# Tuning a nanobody against a NUDIX protein

The target is a NUDIX domain-containing protein from Propionibacteriaceae, possibly just one domain of it: MSRRPLKFRHGARVLLVAGDEVLLVNDSDPGIPGSSWWVLPGGGIDPGERPDQAAVREVGEETGLNLGPGELVGPIATGIAIHGYSDRIRVQEEVIFRAVVERFAPDNAGWTQWERRRMKGMVWHPVESLPQPVWPSRLAELLTVPSGRIVDLGVREESSVPLSEHELREITDRGWVPG

The starting binder was a 126-residue nanobody: QVQLVESGGGLVQAGDSLRLSCAASGRTFSVYPMGWFRQALGKEREFVAVITWLGLVTYYTDSVKGRFTISRDNAKNTVYLQMNSLKPEDTAVYYCARTSRGDDVDLTDESEYGYWGQGTQVTVSS

In silico complex, binder last:
Amino acid sequence: MSRRPLKFRHGARVLLVAGDEVLLVNDSDPGIPGSSWWVLPGGGIDPGERPDQAAVREVGEETGLNLGPGELVGPIATGIAIHGYSDRIRVQEEVIFRAVVERFAPDNAGWTQWERRRMKGMVWHPVESLPQPVWPSRLAELLTVPSGRIVDLGVREESSVPLSEHELREITDRGWVPG
Amino acid sequence: QVQLVESGGGLVQAGDSLRLSCAASGRTFSVYPMGWFRQALGKEREFVAVITWLGLVTYYTDSVKGRFTISRDNAKNTVYLQMNSLKPEDTAVYYCARTSRGDDVDLTDESEYGYWGQGTQVTVSS
């Protein structure tokens, strides 16, 4: 079996809350037909960009919402996500922010070509009936994080193609995950 | 301009410790993974260690794992390599390097690194 290349990314995500609903993106792995999961809006932090700047930019690009100064709270969470995809393993250092907003109709005009291939839509979901699977799985917990506090989500796997025990051991043998 | 300046090299005996420092200029530092590479006389340059932006992920080549520790201080724009239990085979010029990009990188691949210091010599006598 061919080994998947190991890639690293630093990312920022935003928990967009309107009333008792959150905005989620339906994502997929093009290499796994029928794959589907739900994620927070967000993505990679660009060179020279602070995490909060990346969060605002990604929300604008992915949803059409232009967050104003002071609307972004946090970070409220940080952690490492290990993503096993059909073509690679991604280890992502990420921070999560929260923004309470008025409900709006998301606009996908700003999606990149790659996003159009894998992202299936954006949907407001009631917090009491979140879709599955959702990444992070502890998303509902983040709704109640007090301003000024940061939850450590630790190291978690969020995969379309789960890592084998061998693959996990290879990653941990190099000391890449803090103790 | 991007400048990386290594320091802390020297001549030591087997079993000794050294701490290398790499001072980075400007905004090069805080938004990029940083790595250490080394080149022994007559050999190809090789990956030693890397640390990600927040320092939550570190990687080491097998021959130094457990002996070397990479760390960073973003307030001082500095990355460190603590080298313990040094061996003669650790003798090399050590280079600090910064990736060309910070998204979806292969952190052990030398070609991902676009900015390099001039190097500092570490010599370990038996």

Residues are numbered sequentially along each chain, with no antibody numbering scheme. All structures and binding outcomes here were computed, and none was measured.

The site included a target strand running through Lys7, Phe8, Arg9 and His10, nearby strands carrying Ile80, Arg88, Arg90 and Glu93, a loop around Pro47, and a patch around Arg174 and Trp176. The nanobody's CDR1 met the loop, CDR2 reached from Glu93 to Trp176, and CDR3 paired with the backbone of Phe8. Each variant was built on, and compared with, the best design so far, called the incumbent.

## 1. F29D and G102N

Phe29 in CDR1 had no consistent target contact, and Gly102 in CDR3 only grazed target Arg9 and His10. With both replaced, the modelled interaction got much stronger, and this variant became the incumbent.

Asp29 merely brushed target Arg50, but Asn102 packed against target His10 and hydrogen-bonded to it, including backbone to backbone. That polar anchor is the likelier explanation, though the mutations were not separated. The gain came despite binder Asp104 losing its salt bridges to target Arg88 and Arg90.

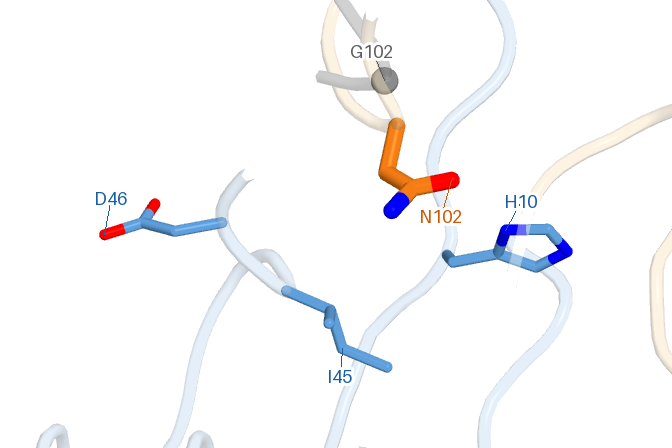
G102N beside target His10, Ile45 and Asp46, with the old residue in gray, the new one in orange and the target in blue. Here and below, any dashes link polar atoms that lie close in one sampled model; the text goes by what most predictions agree on, which may be fewer bonds.

## 2. D29G and Y59N

Asp29 lay at the edge of target Arg50, while Tyr59 in CDR2 rested on target Arg174 and Trp176. This pair ranked worse and was dropped.

Gly29 only skimmed target Glu49. Asn59 kept Arg174 but lost Trp176, and binder Asp103 lost its salt bridge to target Arg9. A small amide probably covers this patch less well than an aromatic ring.

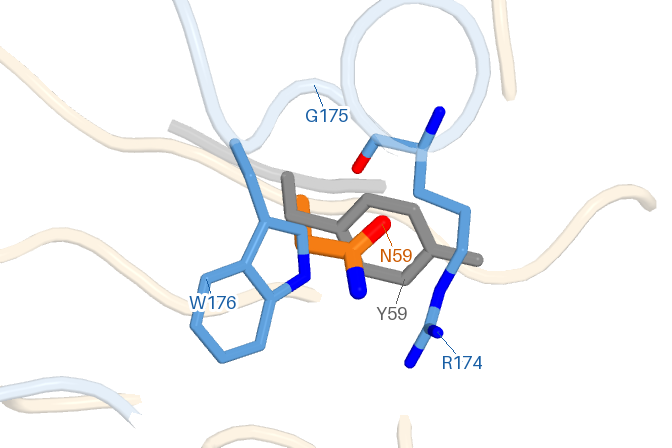
Y59N with target Arg174, Gly175 and Trp176.

## 3. V31T and D103N

Val31 in CDR1 packed against target Ile45 and Pro51, and Asp103 in CDR3 formed a salt bridge with target Arg9. The mutations were predicted to impair binding severely, so the incumbent stayed.

Thr31 traded its nonpolar partners for target His10, and Asn103 still touched Arg9 but had no charge to pair with it. Both swaps roughly preserve shape, which suggests that chemistry mattered at one or both positions.

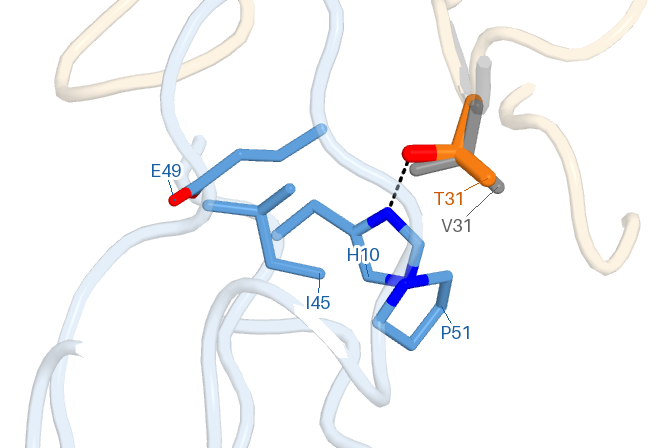
V31T amid target His10, Ile45, Glu49 and Pro51.

## 4. D29P and D104L

Asp29 had just its glancing contact with target Arg50. Asp104 in CDR3 leaned on target Lys7 and shared a backbone hydrogen bond with target Phe8. The variant ranked far worse and was discarded.

Pro29 made no lasting contact, and neighbouring Ser30 let go of target Gly48. Leu104 kept the backbone bond but lost Lys7. Proline may have distorted CDR1, or a greasy leucine may suit these positively charged surroundings poorly.

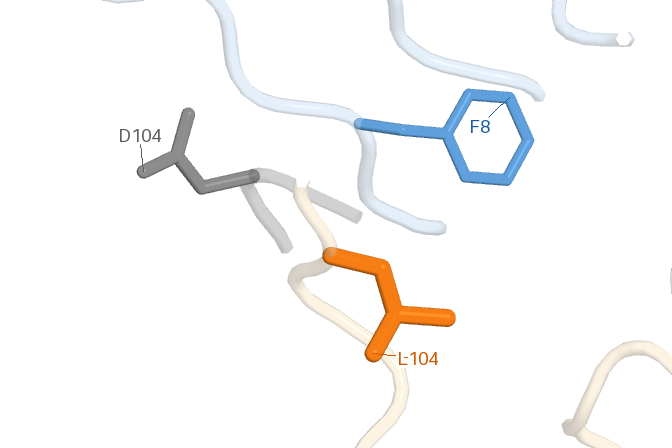
D104L beside target Phe8, with the old binder laid onto the new pose.

## 5. Y32W and L56T

Tyr32 in CDR1 sat on target Pro47 and hydrogen-bonded to the Gly48 backbone. Leu56 in CDR2 covered target Gly79, Ile80 and Glu93. The modelled interaction got weaker, and neither mutation was kept.

Trp32 held Pro47 but lost the hydrogen bond. Thr56 added a hydrogen bond to Glu93 while giving up packing against it and Gly79. The extra bond apparently could not offset the losses at the two positions.

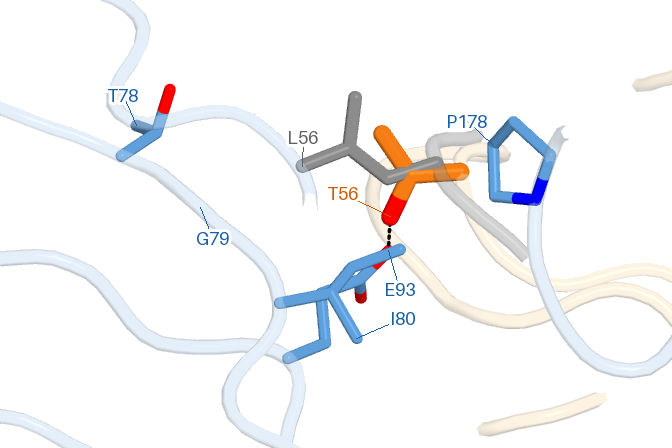
L56T with target Thr78, Gly79, Ile80, Glu93 and Pro178.

## 6. T52S and V57M

In CDR2, Thr52 touched target Phe8 and hydrogen-bonded to Glu93, while Val57 contacted target Ile80 and Trp176. These changes were predicted to improve binding, and both were carried forward.

Ser52 kept its contacts and also packed against Glu93. Met57 bridged Phe8 and Trp176, and binder Asp104 regained both arginine salt bridges. CDR2 may have settled more comfortably, but neither mutation can claim the credit alone.

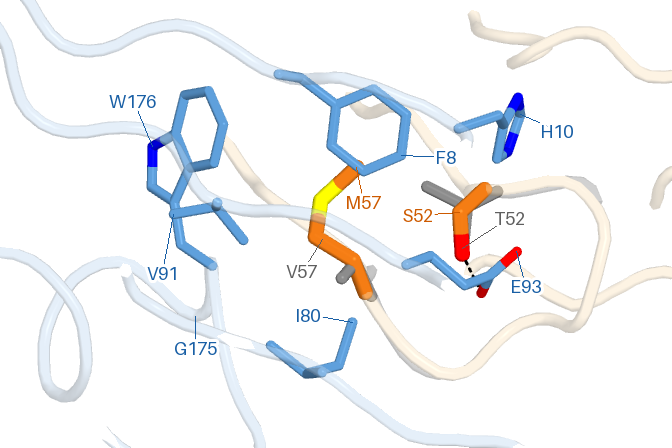
T52S and V57M among target Phe8, His10, Ile80, Val91, Glu93, Gly175 and Trp176.

## 7. S30E and P33A

In CDR1, Ser30 lightly touched target Gly48, and Pro33 lay against target Phe8 and His10. The variant ranked better and took over as incumbent.

Glu30 packed against Gly48, while Ala33 retained only a faint contact with His10. Binder Val31 gained a backbone hydrogen bond with target Glu49 and packing on Arg50, and binder Asn102 now rested on target Ile45. Removing proline may have let CDR1 fit the target loop more closely, even as Tyr32 lost its bond to Gly48.

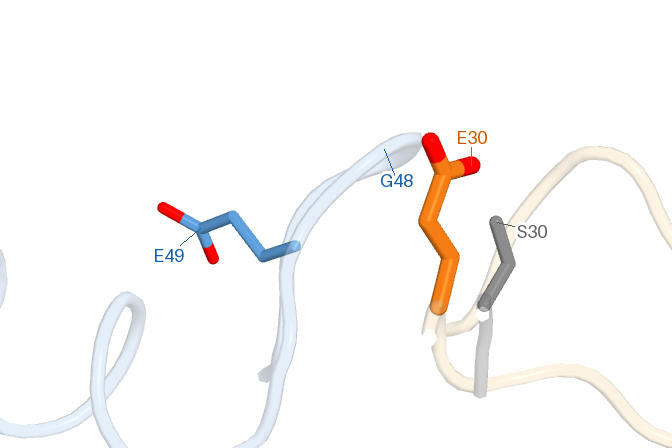
S30E next to target Gly48 and Glu49.

## 8. G55Y and N102T

Gly55 in CDR2 grazed target Glu93, and Asn102 both packed against and hydrogen-bonded to target His10 and Ile45. The modelled interaction became much weaker, leaving the incumbent in place.

Tyr55 made a backbone bond with target Gly179, but Thr102 lost all of asparagine's hydrogen bonds and rested on target Pro47. Losing that network is a plausible cause. So is replacing a glycine that may help CDR2 turn.

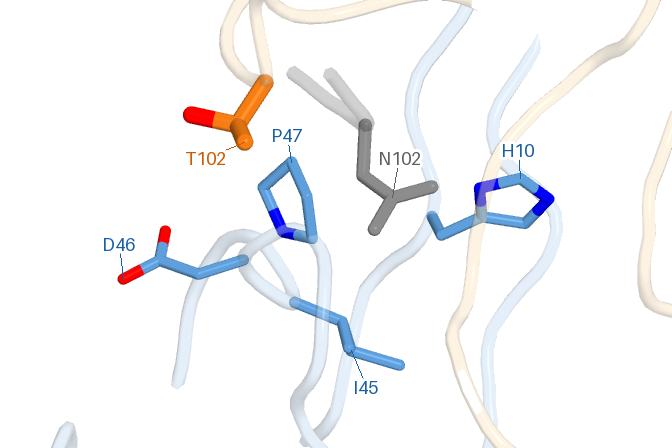
N102T with target His10, Ile45, Asp46 and Pro47.

## 9. E30G and W53Y

Glu30 rested on target Gly48. Trp53 in CDR2 packed against target His10 and hydrogen-bonded to it through its own backbone. The ranking hardly moved, and the incumbent was retained.

Gly30 brushed the target loop, and Tyr53 reproduced both His10 contacts. A smaller aromatic ring seems sufficient here, and the glutamate looks dispensable.

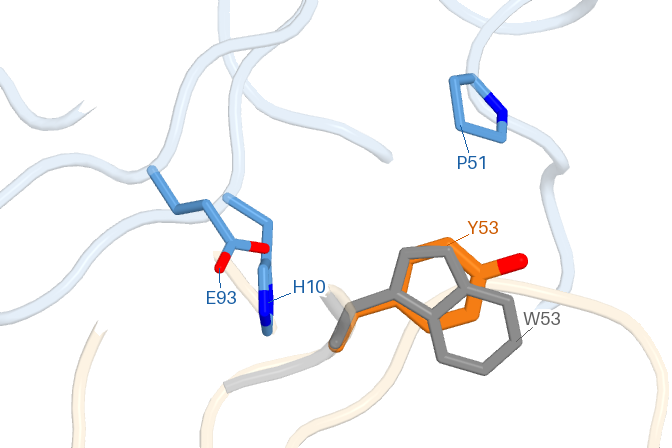
W53Y near target His10, Pro51 and Glu93.

## 10. M57Y and Y59F

Met57 spanned target Phe8 and Trp176. Tyr59 lay on target Arg174 and Trp176 and now also hydrogen-bonded to the arginine. Predicted binding was essentially unchanged, so the pair was not adopted.

Tyr57 kept both partners and added target Val91, while Phe59 retained only packing on Arg174. Either both swaps were tolerated or a gain offset a loss.

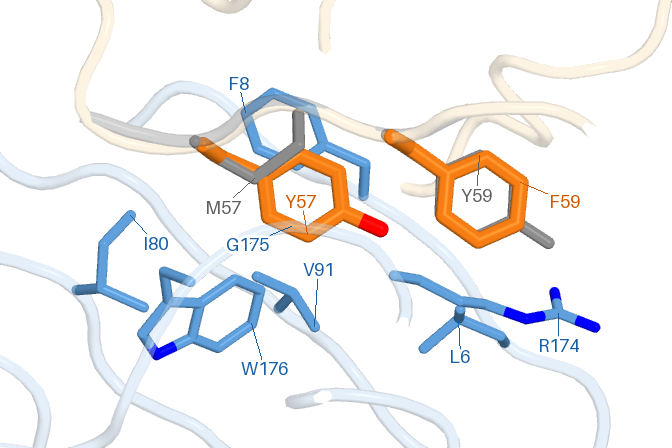
M57Y and Y59F with target Leu6, Phe8, Ile80, Val91, Arg174, Gly175 and Trp176.

## 11. Y59F and S100R

Tyr59 again started against target Arg174 and Trp176, and Ser100 in CDR3 just reached target Pro47. This variant ranked about level with the incumbent, which stayed.

Phe59 lost the hydrogen bond but covered Arg174, Gly175 and Trp176. Arg100 remained peripheral. Taken with Y59N, this suggests that the ring at 59 matters more than its hydroxyl.

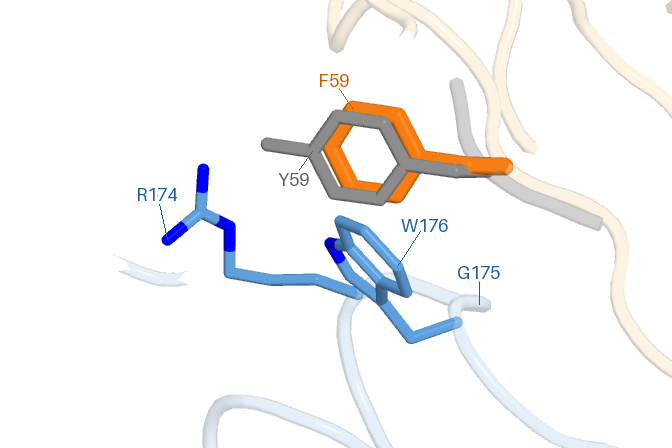
Y59F against target Arg174, Gly175 and Trp176.

## 12. G55H and D104S

Gly55 sat at the fringe of target Glu93. Asp104 touched target Lys7, bonded to the Phe8 backbone and formed salt bridges with Arg88 and Arg90. The combination was predicted to impair binding sharply and was rejected.

His55 still only grazed Glu93, and Ser104 kept just the backbone bond. Lost charge pairing could have contributed, but both replacements of Gly55 had now accompanied large drops, hinting at a need for its flexibility.

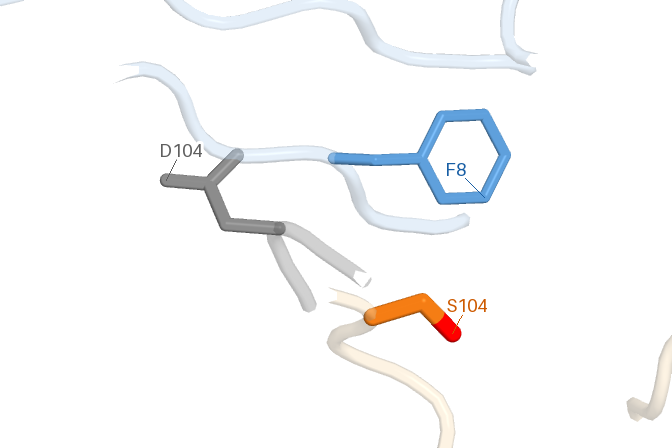
D104S beside target Phe8, with the old binder superimposed on the new pose.

## 13. Y32W and L56V

Tyr32 by now only skimmed target His10, whereas Leu56 covered target Thr78, Gly79, Ile80 and Glu93. The variant ranked worse and was set aside.

Trp32 was equally marginal. Val56 touched Ile80 and target Pro178 but lost the other partners, including its backbone bond to Glu93. Like threonine, valine may be too short here, although both were tested alongside Y32W.

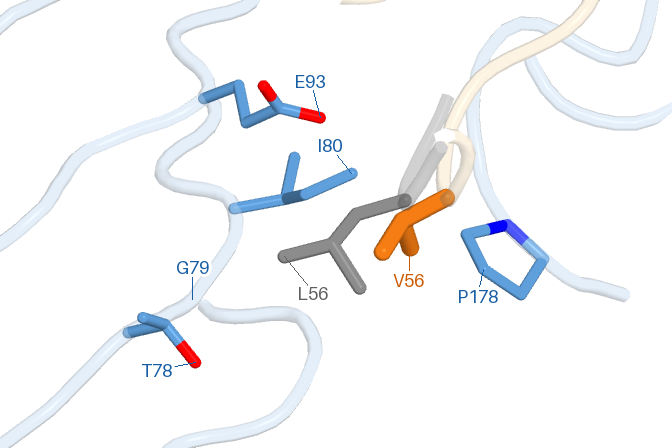
L56V with target Thr78, Gly79, Ile80, Glu93 and Pro178.

## 14. L56K and D104E

Leu56 lay across target Thr78 to Ile80 and Glu93, and Asp104 paired with target Arg88 and Arg90. The modelled interaction held steady, and the incumbent remained.

Lys56 preserved leucine's contacts, probably through its long carbon chain, and added a hydrogen bond to Thr78 and a salt bridge to target Asp152. Glu104 kept both arginine bridges. The extra polar contacts brought no evident net benefit.

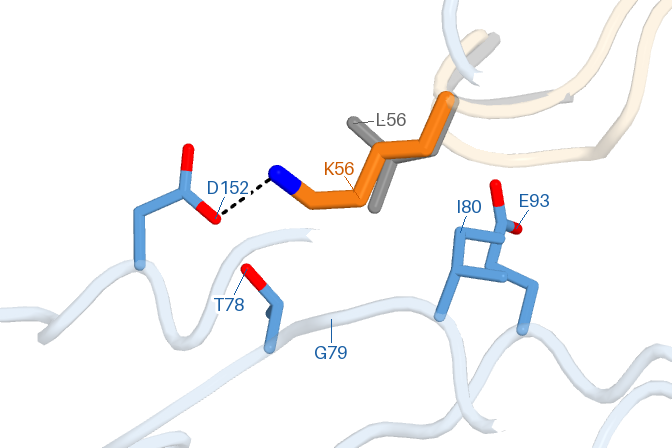
L56K with target Thr78, Gly79, Ile80, Glu93 and Asp152.

## 15. M57V and D104G

Met57 contacted target Phe8 and Trp176, while Asp104 held its two salt bridges and its backbone bond to Phe8. The variant ranked about the same and did not replace the incumbent.

Val57 touched Phe8, Trp176 and target Ile80. Gly104 kept only the backbone bond, so the salt bridges appear not to be essential. Contacts alone do not explain why glycine was tolerated when the serine variant fared so poorly, which casts further suspicion on its partner, G55H.

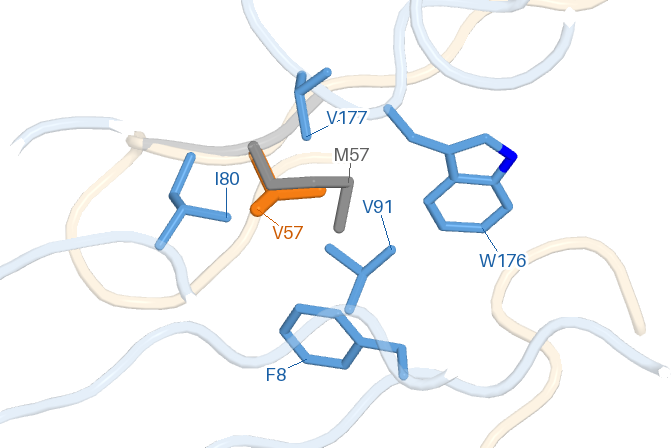
M57V among target Phe8, Ile80, Val91, Trp176 and Val177.

## The final design

Variant 7 was the best overall, carrying F29D, S30E, P33A, T52S, V57M and G102N. It ranked far better than the start, with a confidently predicted interface.

Its sequence: QVQLVESGGGLVQAGDSLRLSCAASGRTDEVYAMGWFRQALGKEREFVAVISWLGLMTYYTDSVKGRFTISRDNAKNTVYLQMNSLKPEDTAVYYCARTSRNDDVDLTDESEYGYWGQGTQVTVSS

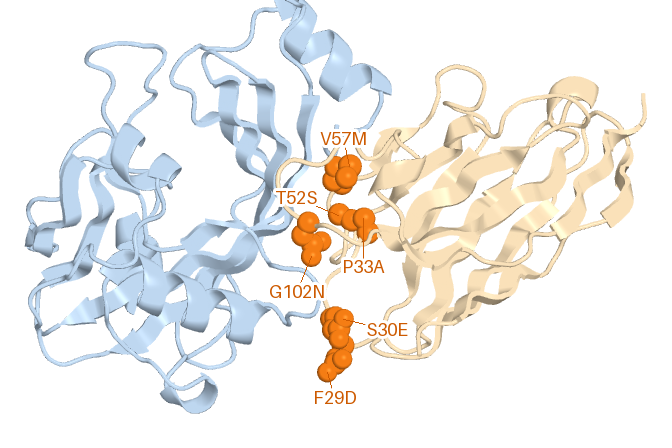
The final complex, with the target in pale blue, the binder in pale orange and side chains that differ from the start as orange spheres.

## What this target wants

Mutations came in pairs, so individual preferences remain inferences. In CDR3, the predictions favor asparagine at 102 to hydrogen-bond with target His10 and Ile45, an acid at 103 facing Arg9, and backbone pairing from 104 and 105 to Phe8. Position 104 accepted aspartate, glutamate or glycine.

In CDR2, they favor a small hydroxyl side chain at 52 for target Glu93, an aromatic at 53 against His10, and glycine at 55. Leucine or lysine at 56 had the reach to cover target Thr78 to Ile80. Methionine, valine or tyrosine suited 57, between Phe8 and Trp176, with an aromatic at 59 over Arg174. In CDR1, they favor nonpolar Val31 against target Ile45 and Pro51, with Ala33 nearby.

The changes to avoid are those seen in weaker modelled complexes: bulk at 55, short branched residues at 56, tryptophan at 32, threonine at 31 or 102, asparagine at 59 or 103 and, less certainly, glycine or proline at 29 and leucine or serine at 104.